The target is a STAS domain-containing protein from Planctomycetota.

Target sequence: MTDSGPILQIYSTGPMTVLGFGGREILDQLDIGACRSEIIALVKEHSTEKLAFDLTGVKLVPSGMLGLLASLRQLNVEVHVCNPSDDVREVLEVTKLDQILQVYDVEIEKGEQ

Starting nanobody binder, numbered sequentially along the chain: DVQLVESGGGLVQPGGSLRLSCAASGRILSNALLGWFRQAPGKEREFIGAIGWGSGTKYYALSEKGRFTISRDNSKNTLYLQMNSLRPEDTAVYYCAADERGGVTRPEDYQYWGQGTLVTVSS

Predicted complex (target, then binder):
Amino acid sequence: MTDSGPILQIYSTGPMTVLGFGGREILDQLDIGACRSEIIALVKEHSTEKLAFDLTGVKLVPSGMLGLLASLRQLNVEVHVCNPSDDVREVLEVTKLDQILQVYDVEIEKGEQ
Amino acid sequence: DVQLVESGGGLVQPGGSLRLSCAASGRILSNALLGWFRQAPGKEREFIGAIGWGSGTKYYALSEKGRFTISRDNSKNTLYLQMNSLRPEDTAVYYCAADERGGVTRPEDYQYWGQGTLVTVSS
Repeated sequence: MTDSGPILQIYSTGPMTVLGFGGREILDQLDIGACRSEIIALVKEHSTEKLAFDLTGVKLVPSGMLGLLASLRQLNVEVHVCNPSDDVREVLEVTKLDQILQVYDVEIEKGEQ
Repeated sequence: DVQLVESGGGLVQPGGSLRLSCAASGRILSNALLGWFRQAPGKEREFIGAIGWGSGTKYYALSEKGRFTISRDNSKNTLYLQMNSLRPEDTAVYYCAADERGGVTRPEDYQYWGQGTLVTVSS
């Protein structure tokens, strides 16, 4: 089933752009290429230097999505992974992606309109 | 360069409240994060929360959810930390810090630091 809704939830944009996955618990249904294209557009439009992804509530991140997050460093941005579950954190450690991604727990509140 | 000066620390009883201020001066970029850390005796500096100076996006340590609130006053170039329901384990030196290029929660990623203000929670 192709996800026809918004691929990424935008919390804020700018030199630090913060994104979420719209409350999804399992990210295996997302179109990786579409996600990458949307992220690239946001980085260019807002001159982003830091990308943060809020994984609150996410229980499963397939290896293709983890590879995407790592590859975004080619845009000369820092990539942050926030609030990974214990299972996702273990995968990041085993794959050593925690050595190239900034991984931490934090409650995020969007800025006021 | 950015200069940061904390104030508002002191002695407070358990269950009490305290509001800390951090006066920021110098050139603060819109992409900066300004945040609060604390350091209890014999412990490492602990992240409390931060705010994106331009965006207003707030970040809180999960352990302090609901007791501490971070805010800012752009007209006074001042960062605030409202602390409620204080406990003896909140006793620490509280630091204001600024990060223009680093992460959110790690003290080593922040480039500018105030001298700290002591908060003692004791009966």

All structures and binding effects described here are predicted by computation, and none has been measured in a laboratory.

## Trial 1: K58->T

K58->T, in the binder's CDR2 loop, is a large predicted loss. In the starting design, K58 forms a backbone-to-backbone hydrogen bond with target E109. With threonine, the binder cannot be placed reliably, so there are no new contacts to explain the result. Threonine has the same backbone groups, but its branched side chain might disturb the local conformation. The starting design remains the incumbent, the best so far.

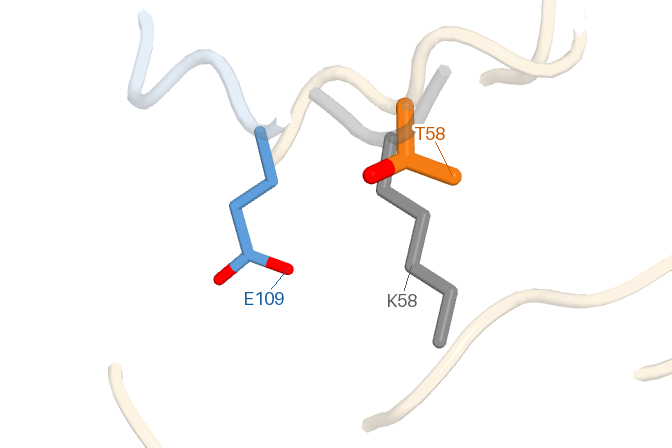
K58->T beside target E109, with the old side chain in gray, the new one in orange and target residues in blue. Each close-up shows one of several predicted models, with close polar atoms joined by dashes; a bond that most other predictions lack is treated as absent in the text.

## Trial 2: Y59->F

Y59->F, also in CDR2, comes out ahead in the prediction. Both rings rest against target M16, V106 and I108, a hydrophobic group of strand residues. The partners are unchanged, so a plausible explanation is that removing the hydroxyl makes the ring a better match for its nonpolar surroundings. F59 is carried forward in the new incumbent.

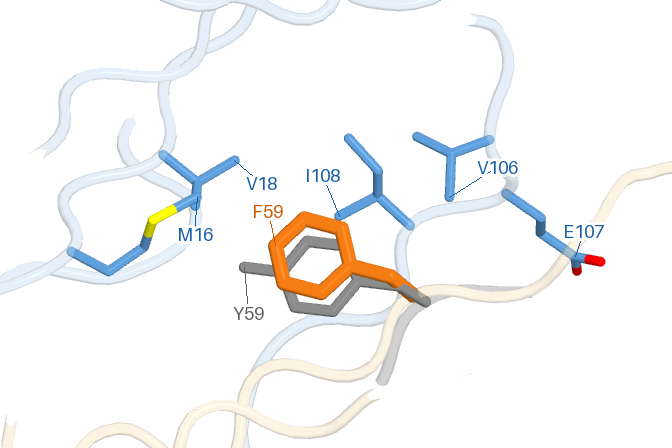
Y59->F with target M16, V18, V106 and I108.

## Trial 3: T57->R

T57->R ranks far worse than the incumbent. This CDR2 threonine hydrogen-bonds to target S12, whereas the arginine variant yields no trustworthy arrangement of the complex. A long, charged side chain may be hard to accommodate here, though no contacts are available to confirm that. T57 stays.

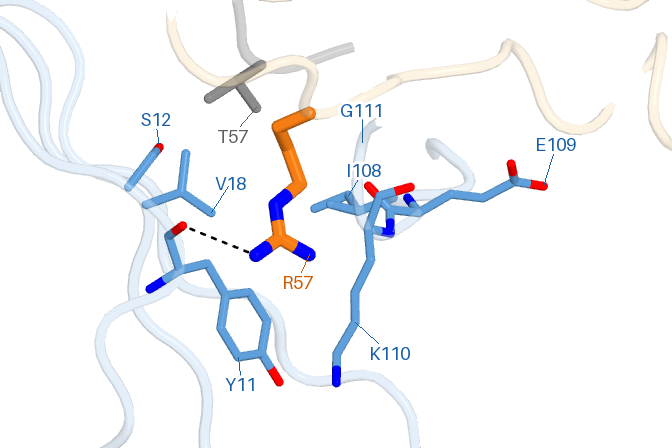
T57->R near target Y11, S12, I108 and K110.

## Trial 4: T57->F

T57->F underperforms in silico. The hydrogen bond to target S12 gives way to a ring lying against target Y11, S12, V18, I108, E109 and K110. Touching more of the target does not guarantee a better fit, and the rigid ring may crowd this site. The substitution is dropped.

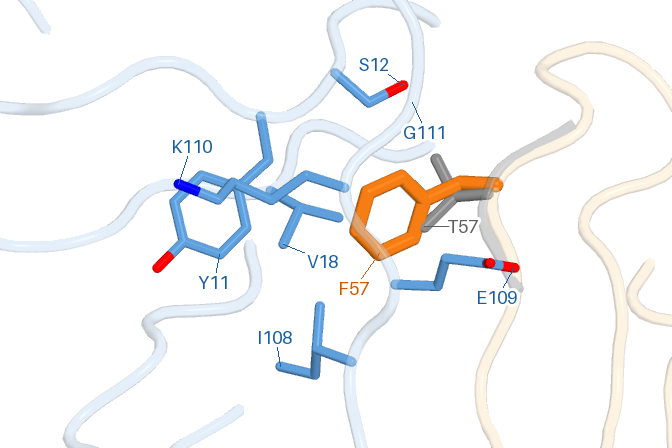
T57->F among target Y11, S12, V18, I108, E109 and K110.

## Trial 5: G54->A

G54->A leaves the prediction essentially unchanged. Neither glycine nor alanine at this CDR2 position keeps a consistent contact with the target, so the added methyl group probably has nothing to engage. The incumbent keeps G54.

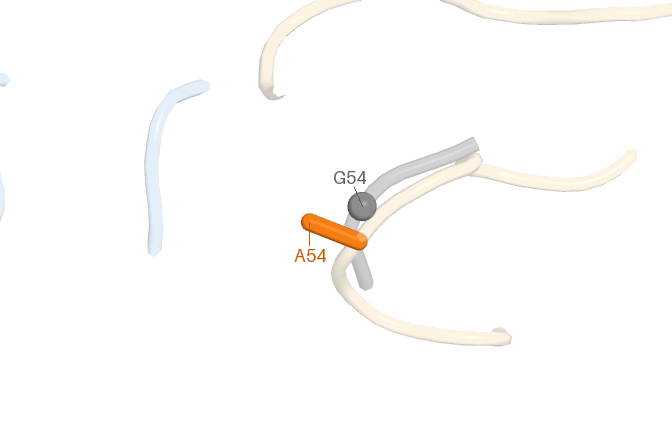
G54->A, with no target residue close enough to be drawn.

## Trial 6: T57->L

T57->L ranks about level with the incumbent. Leucine gives up the hydrogen bond to target S12 and settles against target Y11, V18, I108 and K110. Its nonpolar contacts may repay the lost bond without the bulk of an aromatic ring. With no net advantage, it is not adopted.

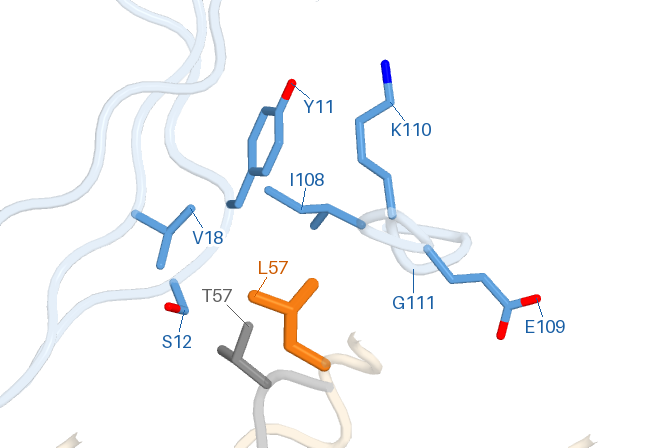
T57->L with target Y11, S12, V18, I108 and K110.

## Trial 7: G102->D

G102->D, in the binder's CDR3 loop, is computed to be unfavorable. The glycine backbone hydrogen-bonds to target E78. Aspartate loses that bond and brings its own negative charge close to the same glutamate, making repulsion a likely contributor. G102 is retained.

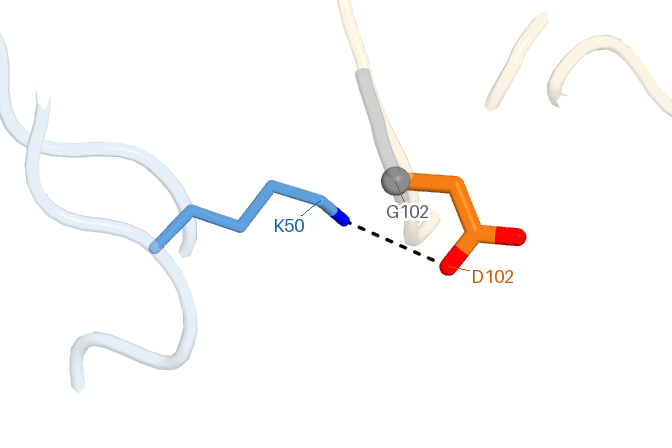
G102->D near target K50, with the old binder laid onto the new pose.

## Trial 8: T105->S

T105->S, in CDR3, comes out far behind in the prediction. Threonine leans on target Y104, while serine only grazes target Y104 and V106, and the binder shifts position. The two residues differ by a single methyl group, which suggests that this small nonpolar contact helps seat the loop. The incumbent stands.

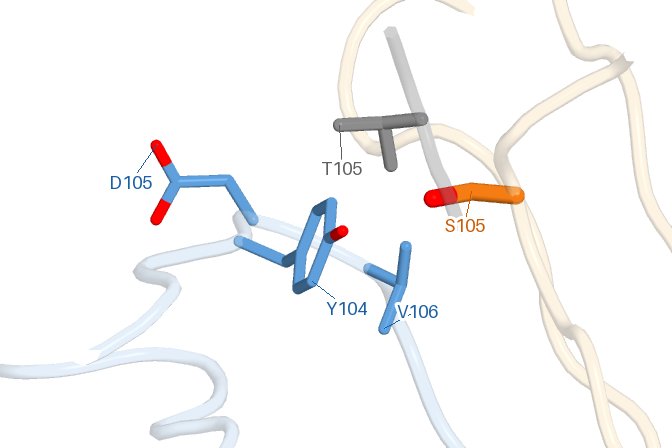
T105->S beside target Y104, D105 and V106.

## Trial 9: D109->Y

D109->Y, later in CDR3, is a predicted loss. Both aspartate and tyrosine make only a glancing contact with target Q102, so the ring finds no new partner. These contacts do not explain the decline. The binder keeps D109.

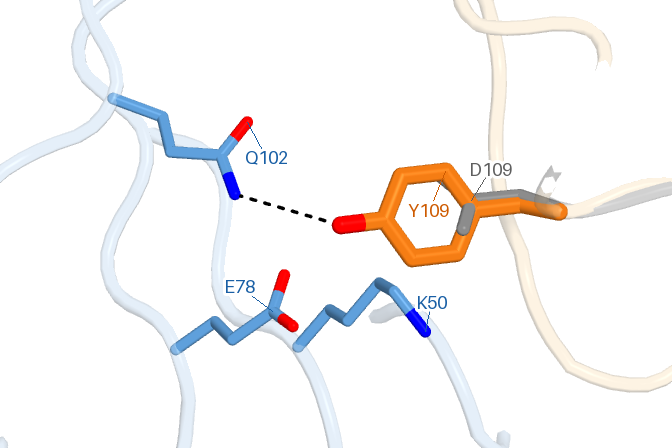
D109->Y with target K50, E78 and Q102, the old binder overlaid on the new pose.

## Trial 10: N31->T

N31->T, in CDR1, is computed to be roughly neutral. Asparagine sits against target P15 and E49 and hydrogen-bonds to the latter. Threonine touches both loop residues without forming the bond, suggesting that it adds little, as is common where water can substitute. N31 stays.

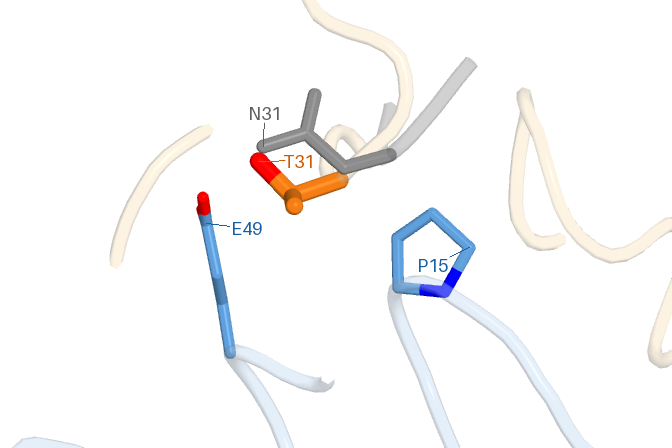
N31->T beside target P15 and E49.

## Trial 11: T57->W

T57->W underperforms by a wide margin in silico. In place of threonine's hydrogen bond to target S12, tryptophan bonds to the backbone of target Y11 and presses against Y11, S12, I108, E109 and K110. Binder R106 also gains a hydrogen bond to target Q102. Since leucine is tolerated, phenylalanine is worse and tryptophan much worse, increasing bulk probably costs more than the added contacts return. T57 is kept.

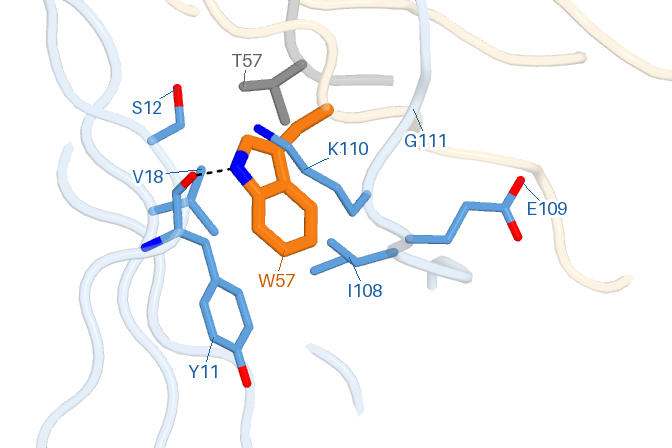
T57->W among target Y11, S12, I108, E109 and K110.

## Trial 12: G102->L

G102->L ranks worse than the incumbent. The backbone hydrogen bond moves from target E78 to target K50, and leucine lies against that lysine. Leucine is uncharged, so repulsion cannot be the whole story at this position. The loop may need glycine's small size or backbone freedom, and G102 remains.

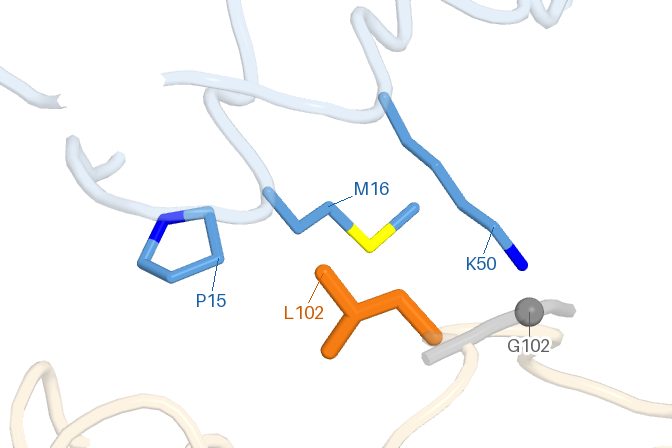
G102->L with target P15, M16 and K50, the old binder superimposed on the new pose.

## Trial 13: G102->R

G102->R comes out behind in the prediction. Although its charge complements target E78, arginine loses the backbone bond to that residue and rests on target P15 instead. Acidic, hydrophobic and basic replacements all fall short, supporting the inference that glycine itself suits this loop. The incumbent is unchanged.

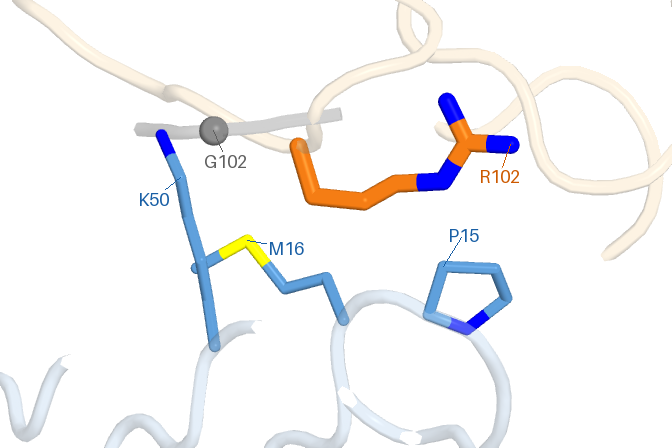
G102->R with target P15, M16 and K50, the old binder laid onto the new pose.

## Trial 14: V104->F

V104->F, in CDR3, is a large predicted gain. In the incumbent, valine touches only target Y104. Phenylalanine keeps that partner and reaches target M16, H80 and C82, apparently covering a largely nonpolar strand surface that valine is too short to span.

Elsewhere, binder T57 now contacts target Y11, and binder L62 gains a contact with target N83 and a backbone-to-backbone hydrogen bond with target D105. The ring may therefore help the wider interface settle. F104 joins F59 in the new incumbent.

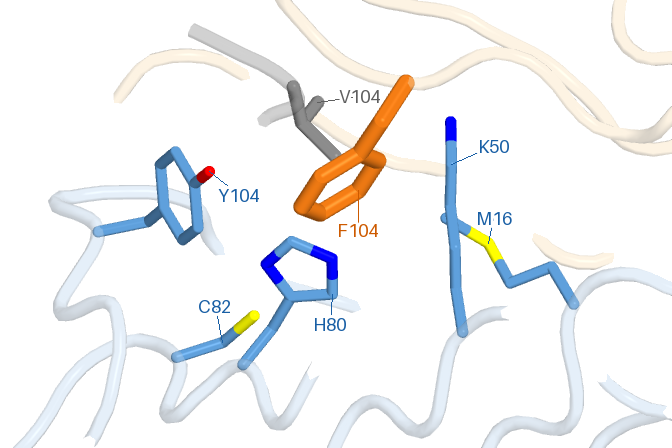
V104->F among target M16, K50, H80, C82 and Y104.

## Trial 15: N31->D

N31->D ranks about the same as the new incumbent. Both side chains rest on target P15. They are similar in shape, and the added negative charge appears to matter little at this CDR1 position. N31 is retained.

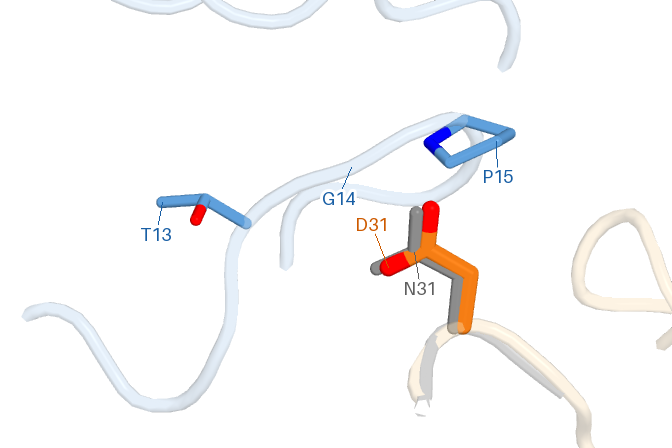
N31->D beside target T13, G14 and P15.

## Trial 16: S55->L

S55->L, in CDR2, is computed to be strongly unfavorable. Serine and leucine alike only brush target Y11, S12, G111 and E112, so the local contacts explain little. Farther away, binder F104 gains target A52, but binder T57, F59 and L62 lose contact with target Y11, V106 and N83, respectively. Leucine may be altering how CDR2 and the adjoining framework sit on the target. S55 stays.

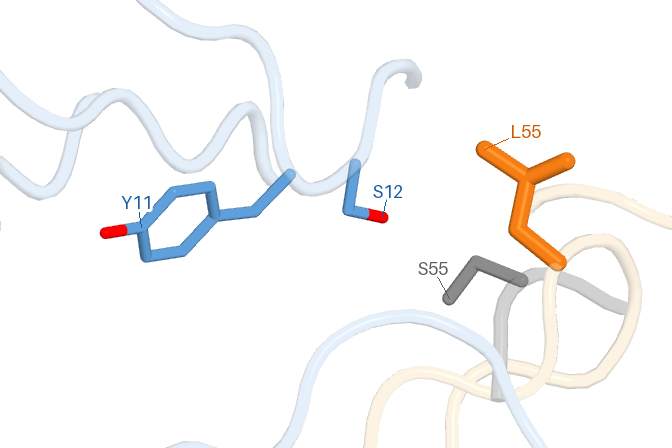
S55->L near target Y11 and S12.

## The final design

The best design overall is Y59->F + V104->F. It ranks far better than the starting nanobody, and its interface is predicted with confidence.

Final sequence: DVQLVESGGGLVQPGGSLRLSCAASGRILSNALLGWFRQAPGKEREFIGAIGWGSGTKFYALSEKGRFTISRDNSKNTLYLQMNSLRPEDTAVYYCAADERGGFTRPEDYQYWGQGTLVTVSS

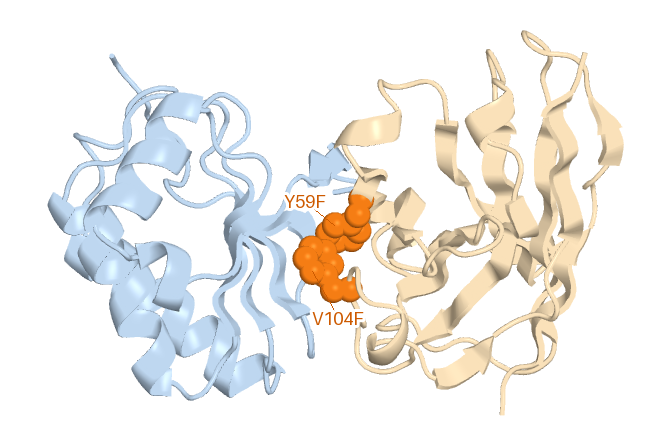
The whole final complex, with the target in pale blue, the binder in pale orange and the side chains changed by Y59->F + V104->F as orange spheres.

## What this target wants

The predictions favor nonpolar aromatic rings on the target's hydrophobic strand residues. Binder F59 covers target M16, V18, V106 and I108, while binder F104 covers target M16, H80, C82 and Y104. At binder position 105, threonine is strongly preferred to serine against target Y104.

Backbone hydrogen bonds line the modelled interface, pairing binder K58, Y60 and L62 with target E109, E107 and D105, respectively. The final model also has salt bridges from binder R101 to target E49 and from binder D109 to target K50. The predictions favor keeping the binder's K58 and D109, glycine at 102, serine at 55, and a moderately sized residue at 57, either threonine or leucine. Binder positions 31 and 54 tolerate the substitutions tried but gain nothing from them.

On the binder, the predictions argue against aromatic rings or arginine at 57, leucine at 55, threonine at 58, tyrosine at 109, shortening T105 and replacing G102. Among the positions tried, added bulk brings a predicted gain only at 104, where a largely nonpolar target surface lies within reach.